Design review of a nanobody against a Myb/SANT-like domain-containing protein

The starting design was a 125-residue nanobody that sat against a mostly helical surface of a Myb/SANT-like domain-containing protein from Corchorus olitorius, chiefly through its CDR2 and CDR3 loops. Every structure here was modelled, and every verdict on binding was predicted from those models rather than measured.

Target sequence: MVLWSNDEEQVLLECLLSVPRVGEGYGSGWIQRVESMFNTRVPGKNPGQVGIFCKLRNMKREYGSGHLNNKPLRNIQLLGQLCRSMD

Starting nanobody: DVQLVESGGGLVQPGGSLRLSCAASGRITRDTPMGWFRQAPGKAREFVVAIAGGFGAIDAVSLEGRFTISRDNAKNTVYLQINSLRPEDTAVYYCASSSSDDLSGIFTPDFFDYWGQGTLVTVSS

Predicted complex (target, then binder):
């Protein structure tokens, strides 16, 4: 089980939102790019590409279900931006 | 109630390319998780690539970007483009879809509810 702090979640969201959308996704190799940016900003955590995808998916699911009670406002704003970009 | 039919498998030489097709019957949408798995003789079924909703395509890192998924919504068909084929890519390739909105399991066979019969790809050594 890998635990994520609110700061780590914020960094992950910022990394993904910095990647331009290409059609219905983020283009080839996007998860490698997000991993590289994340590891630079949060050295030592090393979630891997699978860990990054699973965390992003879980955060999107939590946003859609309204389970945001303990999230900082900044993270809620970033999640909202992410989910709207996928609509 | 989705039925999936793979096609396009065959014998290819190392370094070659192949495009597999997965025709879906029944309702799939652009949000329906779709993916490809493969199973070599005597091994477990392994994740190759999937389309994961608004995230787009996610591929297995060990495959080094050689496998590309695409979707043609007008034909209700998903494709797998396989490039730079190696003997280790020899396997039965399966198309899969899920009715679940929980994508955290997208890398595992248990996440997917519907499977095709598979199409054999053989890469000569």
């Amino acid at each position: 089980m890998v635990l994520w702090s609110n700061d780590e979640e914020q960094v992950l969201l910022e990394c993904l939102l910095s990647v331009p959308r290409v059609g219905e996704g983020y283009g080839s190799g996007w998860i490698q790019r997000v991993e590289s940016m994340f590891n630079t900003r949060v050295p030592g955590k090393n979630p891997g590409q699978v860990g990054i995808f699973c965390k992003l998916r879980n955060m999107k699911r939590e946003y859609g279900s309204g389970h945001l009670n303990n999230k900082p406002l900044r993270n809620i704003q970033l999640l909202g931006q992410l989910c709207r970009s996928m609509d | 109630d989705v039925q999936l039919v793979e096609s396009g498998g065959g014998l290819v030489q190392p370094g070659g390319s192949l495009r597999l097709s997965c025709a879906a019957s029944g309702r799939i949408t652009r949000d329906t998780p779709m993916g490809w798995f493969r199973q070599a003789p005597g091994k477990a079924r392994e994740f190759v690539v999937a389309i994961a909703g608004g995230f787009g395509a996610i591929d297995a890192v060990s495959l080094e970007g050689r496998f590309t998924i695409s979707r043609d919504n007008a034909k209700n068909t998903v494709y797998l483009q396989i490039n730079s084929l190696r003997p280790e890519d020899t396997a039965v390739y399966y198309c899969a879809s899920s009715s679940s909105d929980d994508l955290s399991g997208i890398f595992t066979p248990d996440f997917f509810d519907y499977w095709g019969q598979g199409t054999l790809v053989t890469v000569s050594s």

Residues are numbered sequentially along each chain. In CDR2, Phe55 lay among target Leu16, Trp30, Phe53, Leu56, Arg57, Lys60 and Met86, while the loop's backbone hydrogen-bonded to target Arg21 and Trp30. Binder Ala52, Ile58, Leu103, Ile106 and Phe107 gathered around target Phe53, and binder Asp101 made a backbone hydrogen bond to target Arg57. Each mutant was built on the working design, the best one up to that point.

1. Binder Arg30 and Gly56 were both changed to Lys. Arg30 had grazed target Met86, and Gly56 had grazed target Glu24 and Gly25. Predicted affinity was far lower than for the starting design, which was kept. No reliable pose emerged, so contacts could not explain the loss, though a long side chain in place of glycine may have strained CDR2.

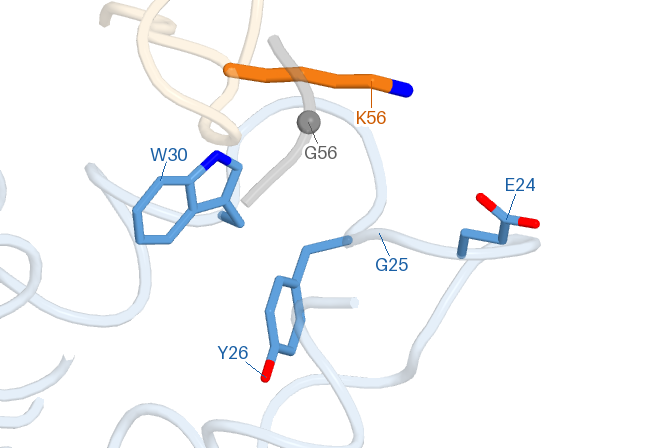
Gly56 to Lys near target Glu24, Gly25, Tyr26 and Trp30, with the old side chain gray, the new one orange and target residues blue. Here and below, any dashes link polar atoms that lie close in one sampled model; some don't hold up in repeat predictions, and the text doesn't count them.

2. This mutant combined Phe55 to Ser, Gly56 to Asp and Asp101 to Glu. Phe55 had filled the site around target Trp30, Gly56 had brushed the target loop, and Asp101 had bonded to target Arg57. It underperformed the working design in silico and was dropped. In a shifted pose, Asp56 and Glu101 formed salt bridges with target Lys60 and Arg61 respectively, but Ser55 rested only on target Glu24. The new charge pairs probably could not replace a buried aromatic ring.

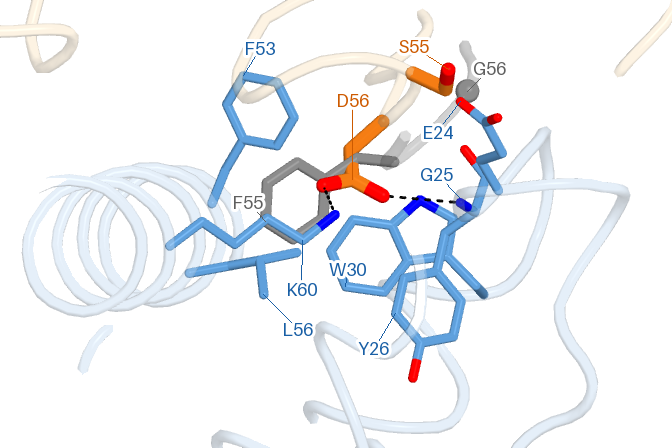
Phe55 to Ser and Gly56 to Asp, with target Glu24, Tyr26, Trp30, Phe53, Leu56 and Lys60.

3. Adjacent CDR2 residues changed together: Gly54 to Tyr, Phe55 to Trp and Gly56 to Ala. The Gly54 backbone had bonded to target Arg21, beside the extensive packing of Phe55 and the faint contacts of Gly56. The mutant underperformed badly in silico and was discarded. It could not be placed with confidence, leaving the responsible edit unknown.

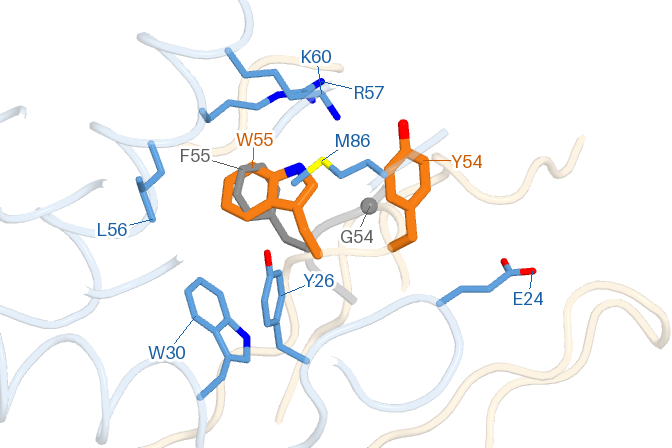
Phe55 to Trp and Gly54 to Tyr, with target Tyr26, Trp30, Leu56, Lys60 and Met86.

4. The edits were Ala52 to Pro and Asp101 to Asn, at residues that had touched target Phe53 and Arg57 respectively. Predicted affinity came out much lower, and neither was kept. The pose was uncertain. Proline may have distorted CDR2, or removing a negative charge beside a target arginine may have been costly.

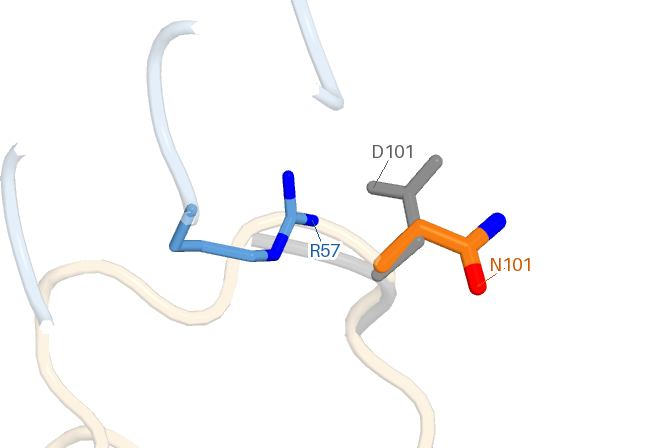
Asp101 to Asn beside target Arg57, with the mutant laid onto the earlier design's pose.

5. Ala52 to Asp was paired with Ser104 to Pro. Ala52 had leaned on target Phe53, while Ser104 had only skimmed target Cys54 and Arg57. This mutant outperformed the starting design in silico and became the working design. Asp52 stayed against target Phe53 and added a salt bridge to target Arg57, which binder Leu103 no longer packed against. Pro104 made little contact, so the charge pair was the likelier benefit, although neither edit was tested alone.

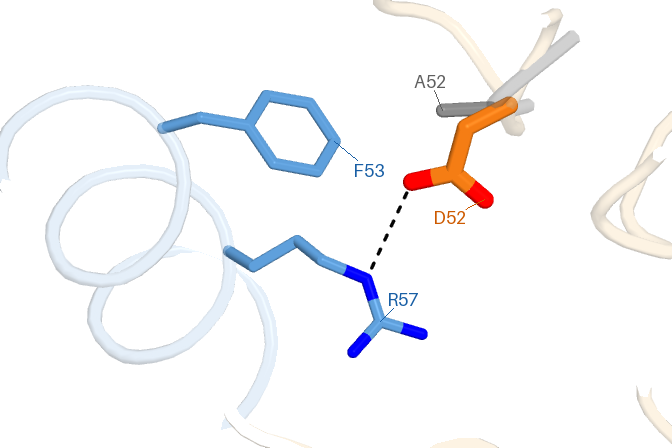
Ala52 to Asp, with target Phe53 and Arg57.

6. Next came Thr29 to Ser, Asp52 to Met and Phe107 to Leu. Thr29 had made no lasting contact, Asp52 had paired with target Arg57, and Phe107 had covered target Val50 and Phe53. With far lower predicted affinity, the mutant was set aside. There was no dependable pose to inspect, but methionine could not have kept the salt bridge, a plausible part of the loss.

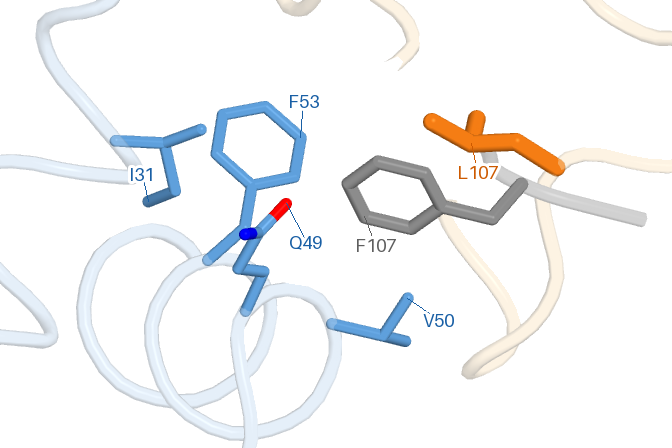
Phe107 to Leu, with target Ile31, Gln49, Val50 and Phe53.

7. This mutant carried Pro33 to Ile, Ile58 to Leu and Phe107 to Tyr. Pro33 had just reached target Arg57, Ile58 had lain against target Trp30 and Phe53, and Phe107 against target Val50 and Phe53. Predicted affinity was higher, and all three edits were carried forward. The pose shifted, setting Ile33 on target Arg57, Leu58 on target Gln49 and Tyr107 on target Val50. Binder Asp31 gained a backbone hydrogen bond to target Arg57 and a salt bridge to target Lys60, and the backbones of binder Phe55 and target Tyr26 bonded. The gain may have come from this reseating as a whole.

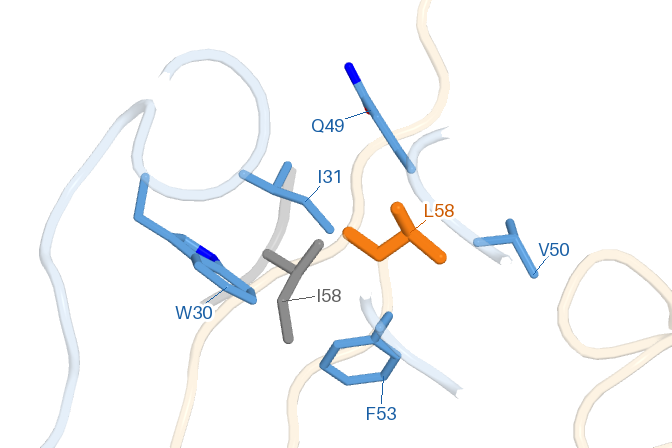
Ile58 to Leu, with target Trp30, Ile31, Gln49, Val50 and Phe53.

8. Asp31 to His altered the CDR1 residue that had engaged target Arg57 and Lys60. It underperformed by a wide margin in silico, so Asp31 stayed. His31 held no steady contact with the target. A small acidic side chain probably suited this positive patch better than a bulkier, mostly neutral ring.

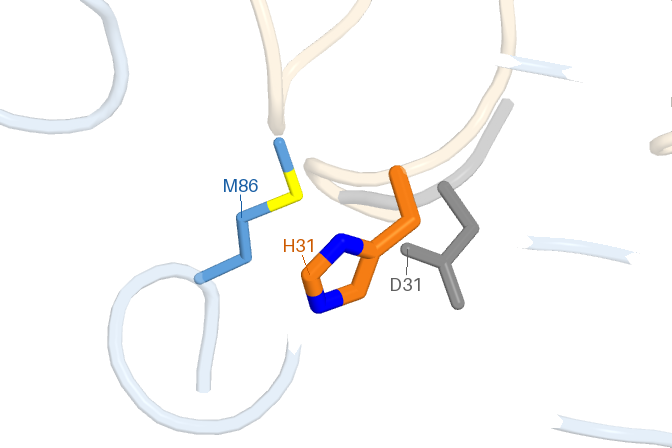
Asp31 to His, with target Met86 and the old binder laid onto the new pose.

9. Gly56 to Asp came with Ile106 to Thr. Gly56 had lightly touched target Trp30 and Phe53, and Ile106 had rested on target Val50. Predicted affinity was far lower, and the working design stood. No trustworthy pose was found. Crowding at position 56 and loss of nonpolar surface at 106 were both possible causes.

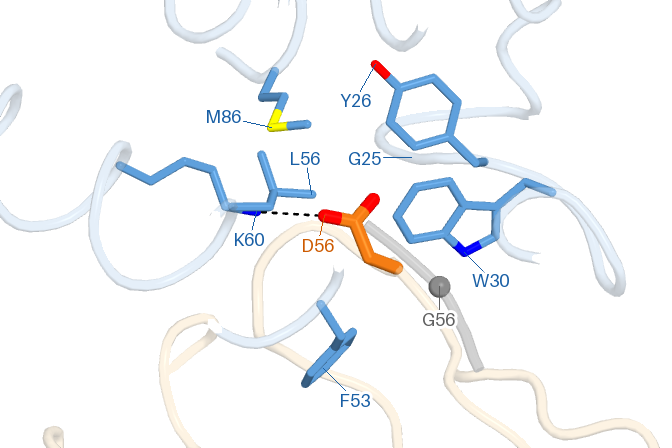
Gly56 to Asp, with target Tyr26, Trp30, Phe53, Leu56 and Lys60.

10. The edits were Asp52 to Leu and Gly54 to Trp. Asp52 had contacted target Phe53 and Arg57, and the Gly54 backbone had bonded to target Arg21. In silico the pair underperformed heavily and was not adopted. The model gave no convincing placement. As in mutant 6, the acid facing target Arg57 was gone, but this comparison alone could not separate the edits.

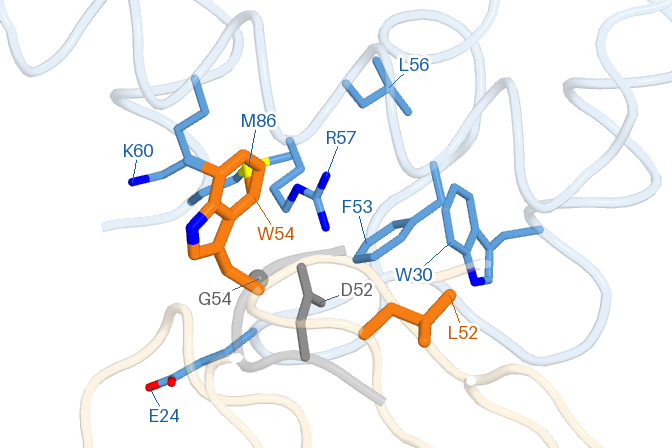
Gly54 to Trp and Asp52 to Leu, with target Glu24, Phe53, Arg57, Lys60 and Met86.

11. Gly56 to Ser was tried alone, where glycine had brushed target Trp30 and Phe53. Predicted affinity was lower, and glycine was retained. Ser56 packed against target Phe53 and Leu56 and hydrogen-bonded to target Lys60, but the pose moved. Binder Asp31 lost its salt bridge, Asp52 left target Phe53, and Phe55 left target Leu16. Even a small side chain here seemed to displace contacts worth more than those it added.

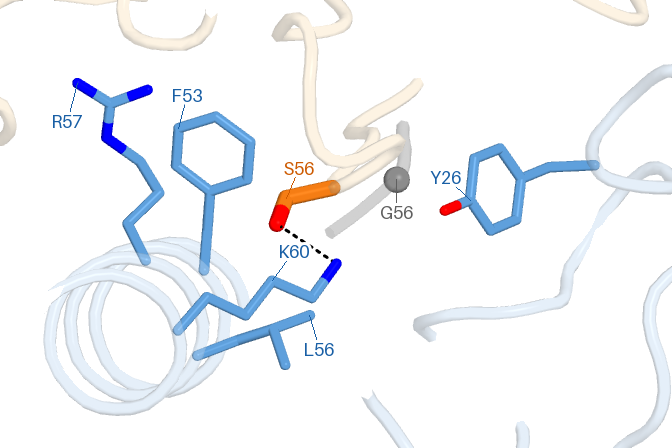
Gly56 to Ser, with target Tyr26, Phe53, Leu56, Arg57 and Lys60, and the old binder laid onto the new pose.

12. Ile33 to Phe changed a CDR1 residue that had lain against target Arg57. The mutant outperformed the working design in silico and replaced it. Phe33 kept that contact and also reached target Phe53, although binder Leu58 came away from target Gln49. The broad ring probably helped by spanning both the arginine and its aromatic neighbour.

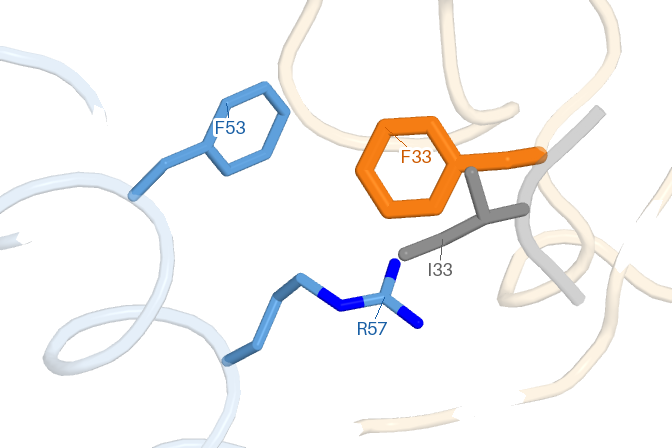
Ile33 to Phe, with target Phe53 and Arg57.

13. In CDR3, Asp101 to Thr replaced a residue that by then formed salt bridges with target Arg57 and Arg61. The result was much lower predicted affinity, and Asp101 was kept. Thr101 met target Arg61 through packing and a backbone hydrogen bond, but both bridges vanished, and binder Leu103 left target Phe53. A neutral side chain apparently could not substitute for the charge between these arginines.

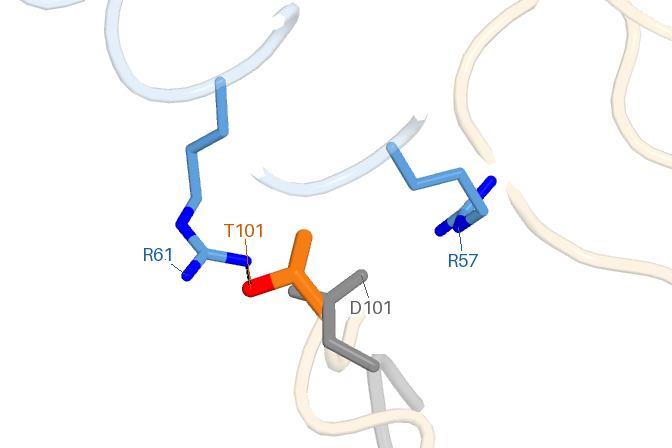
Asp101 to Thr, with target Arg57 and Arg61.

14. Gly54 to Trp was made on its own. The glycine had only glancing contact with target Arg21, Glu24, Gly25, Tyr26 and Met86. Predicted affinity was higher, and the edit joined the working design. Trp54 lay against target Lys60 and Met86, while binder Leu58 reached target Ile31 and Pro104 reached target Val50. The added packing seemed to outweigh lost salt bridges from binder Arg30 to target Glu24 and binder Asp31 to target Lys60. This pointed to Asp52 to Leu as the problem in mutant 10, though position 33 had also changed since.

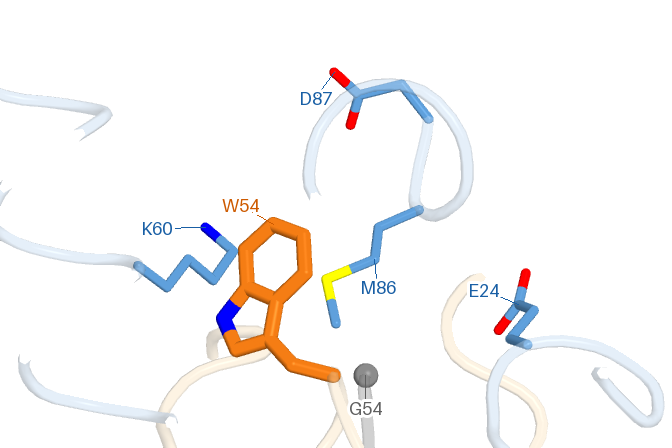
Gly54 to Trp, with target Glu24, Lys60, Met86 and Asp87.

15. CDR1 received Arg30 to Leu and Phe33 to Gln. Arg30 had bonded to the backbone of target Met86 while sitting near the like charge of target Arg21, and Phe33 had spanned target Phe53 and Arg57. The mutant underperformed severely in silico and was dropped. Its pose was unresolved. Losing the ring or the hydrogen bond may have outweighed any relief from repulsion.

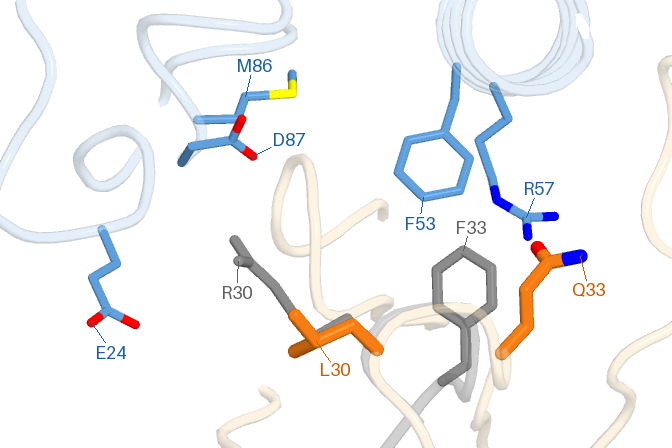
Phe33 to Gln and Arg30 to Leu, with target Glu24, Phe53, Arg57, Met86 and Asp87.

16. Binder Gly53 to Asn added a side chain where glycine had scarcely reached target Glu24. Predicted affinity was far lower, so glycine remained. Asn53 made similarly faint contact. Elsewhere some contacts formed, but binder Phe55 left target Phe53 and binder Asp31 lost its bond to target Arg57. The harm was probably indirect, since glycine permits loop shapes that other residues strain.

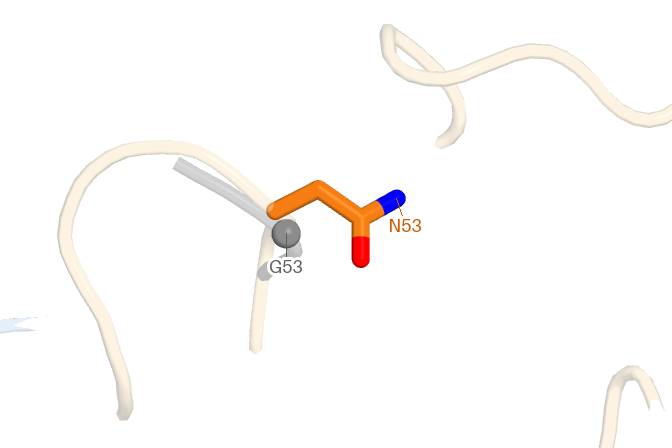
Gly53 to Asn in the binder, with no target residue close enough to be drawn.

17. Pro104 to Arg and Tyr107 to Lys changed CDR3 residues that had both rested on target Val50. Predicted affinity was about the same, and the working design was left as it was. Neither new residue held a steady contact, while binder Ile106 took up packing against target Val50. This edge appeared tolerant, perhaps because a neighbour could fill in.

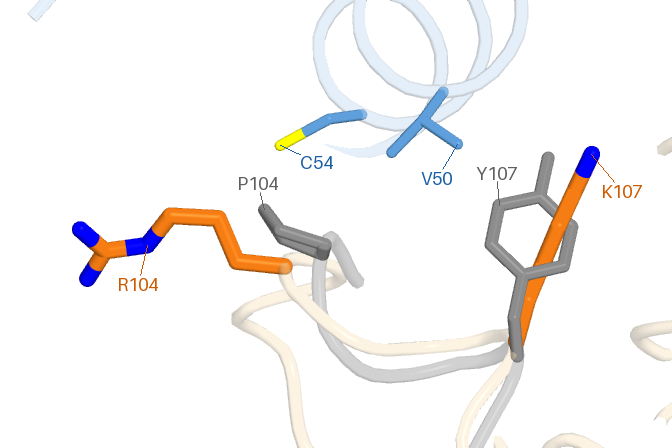
Pro104 to Arg and Tyr107 to Lys, with target Val50 and Cys54.

The best design overall was mutant 14, with a confidently modelled interface and far higher predicted affinity than the start. Its net edits were Pro33 to Phe, Ala52 to Asp, Gly54 to Trp, Ile58 to Leu, Ser104 to Pro and Phe107 to Tyr.

Final nanobody: DVQLVESGGGLVQPGGSLRLSCAASGRITRDTFMGWFRQAPGKAREFVVAIDGWFGALDAVSLEGRFTISRDNAKNTVYLQINSLRPEDTAVYYCASSSSDDLPGIYTPDFFDYWGQGTLVTVSS

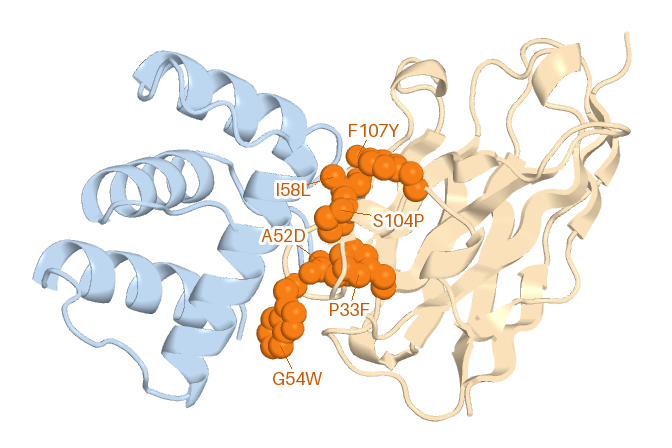
The whole final complex, with the target pale blue, the binder pale orange and side chains that differ from the start as orange spheres.

Against this target, the predictions favored aromatic packing flanked by acidic side chains. Binder Phe55 occupied the largely nonpolar site around target Trp30 and Leu56, though it was never edited alone. Single edits supported Phe at binder position 33, against target Phe53 and Arg57, and Trp at 54, against target Lys60 and Met86. The target's basic stretch of Arg57, Lys60 and Arg61 was best matched by Asp at binder positions 31 and 101 and, on evidence from combined edits, at 52.

The predictions disfavored removing those acids or replacing binder Gly53 or Gly56, even when the replacement made new contacts. Binder positions 104 and 107 had more freedom. The favored binder kept its rings on the target's nonpolar surfaces, its acids beside the target's arginines, and glycine on either side of Trp54 and Phe55.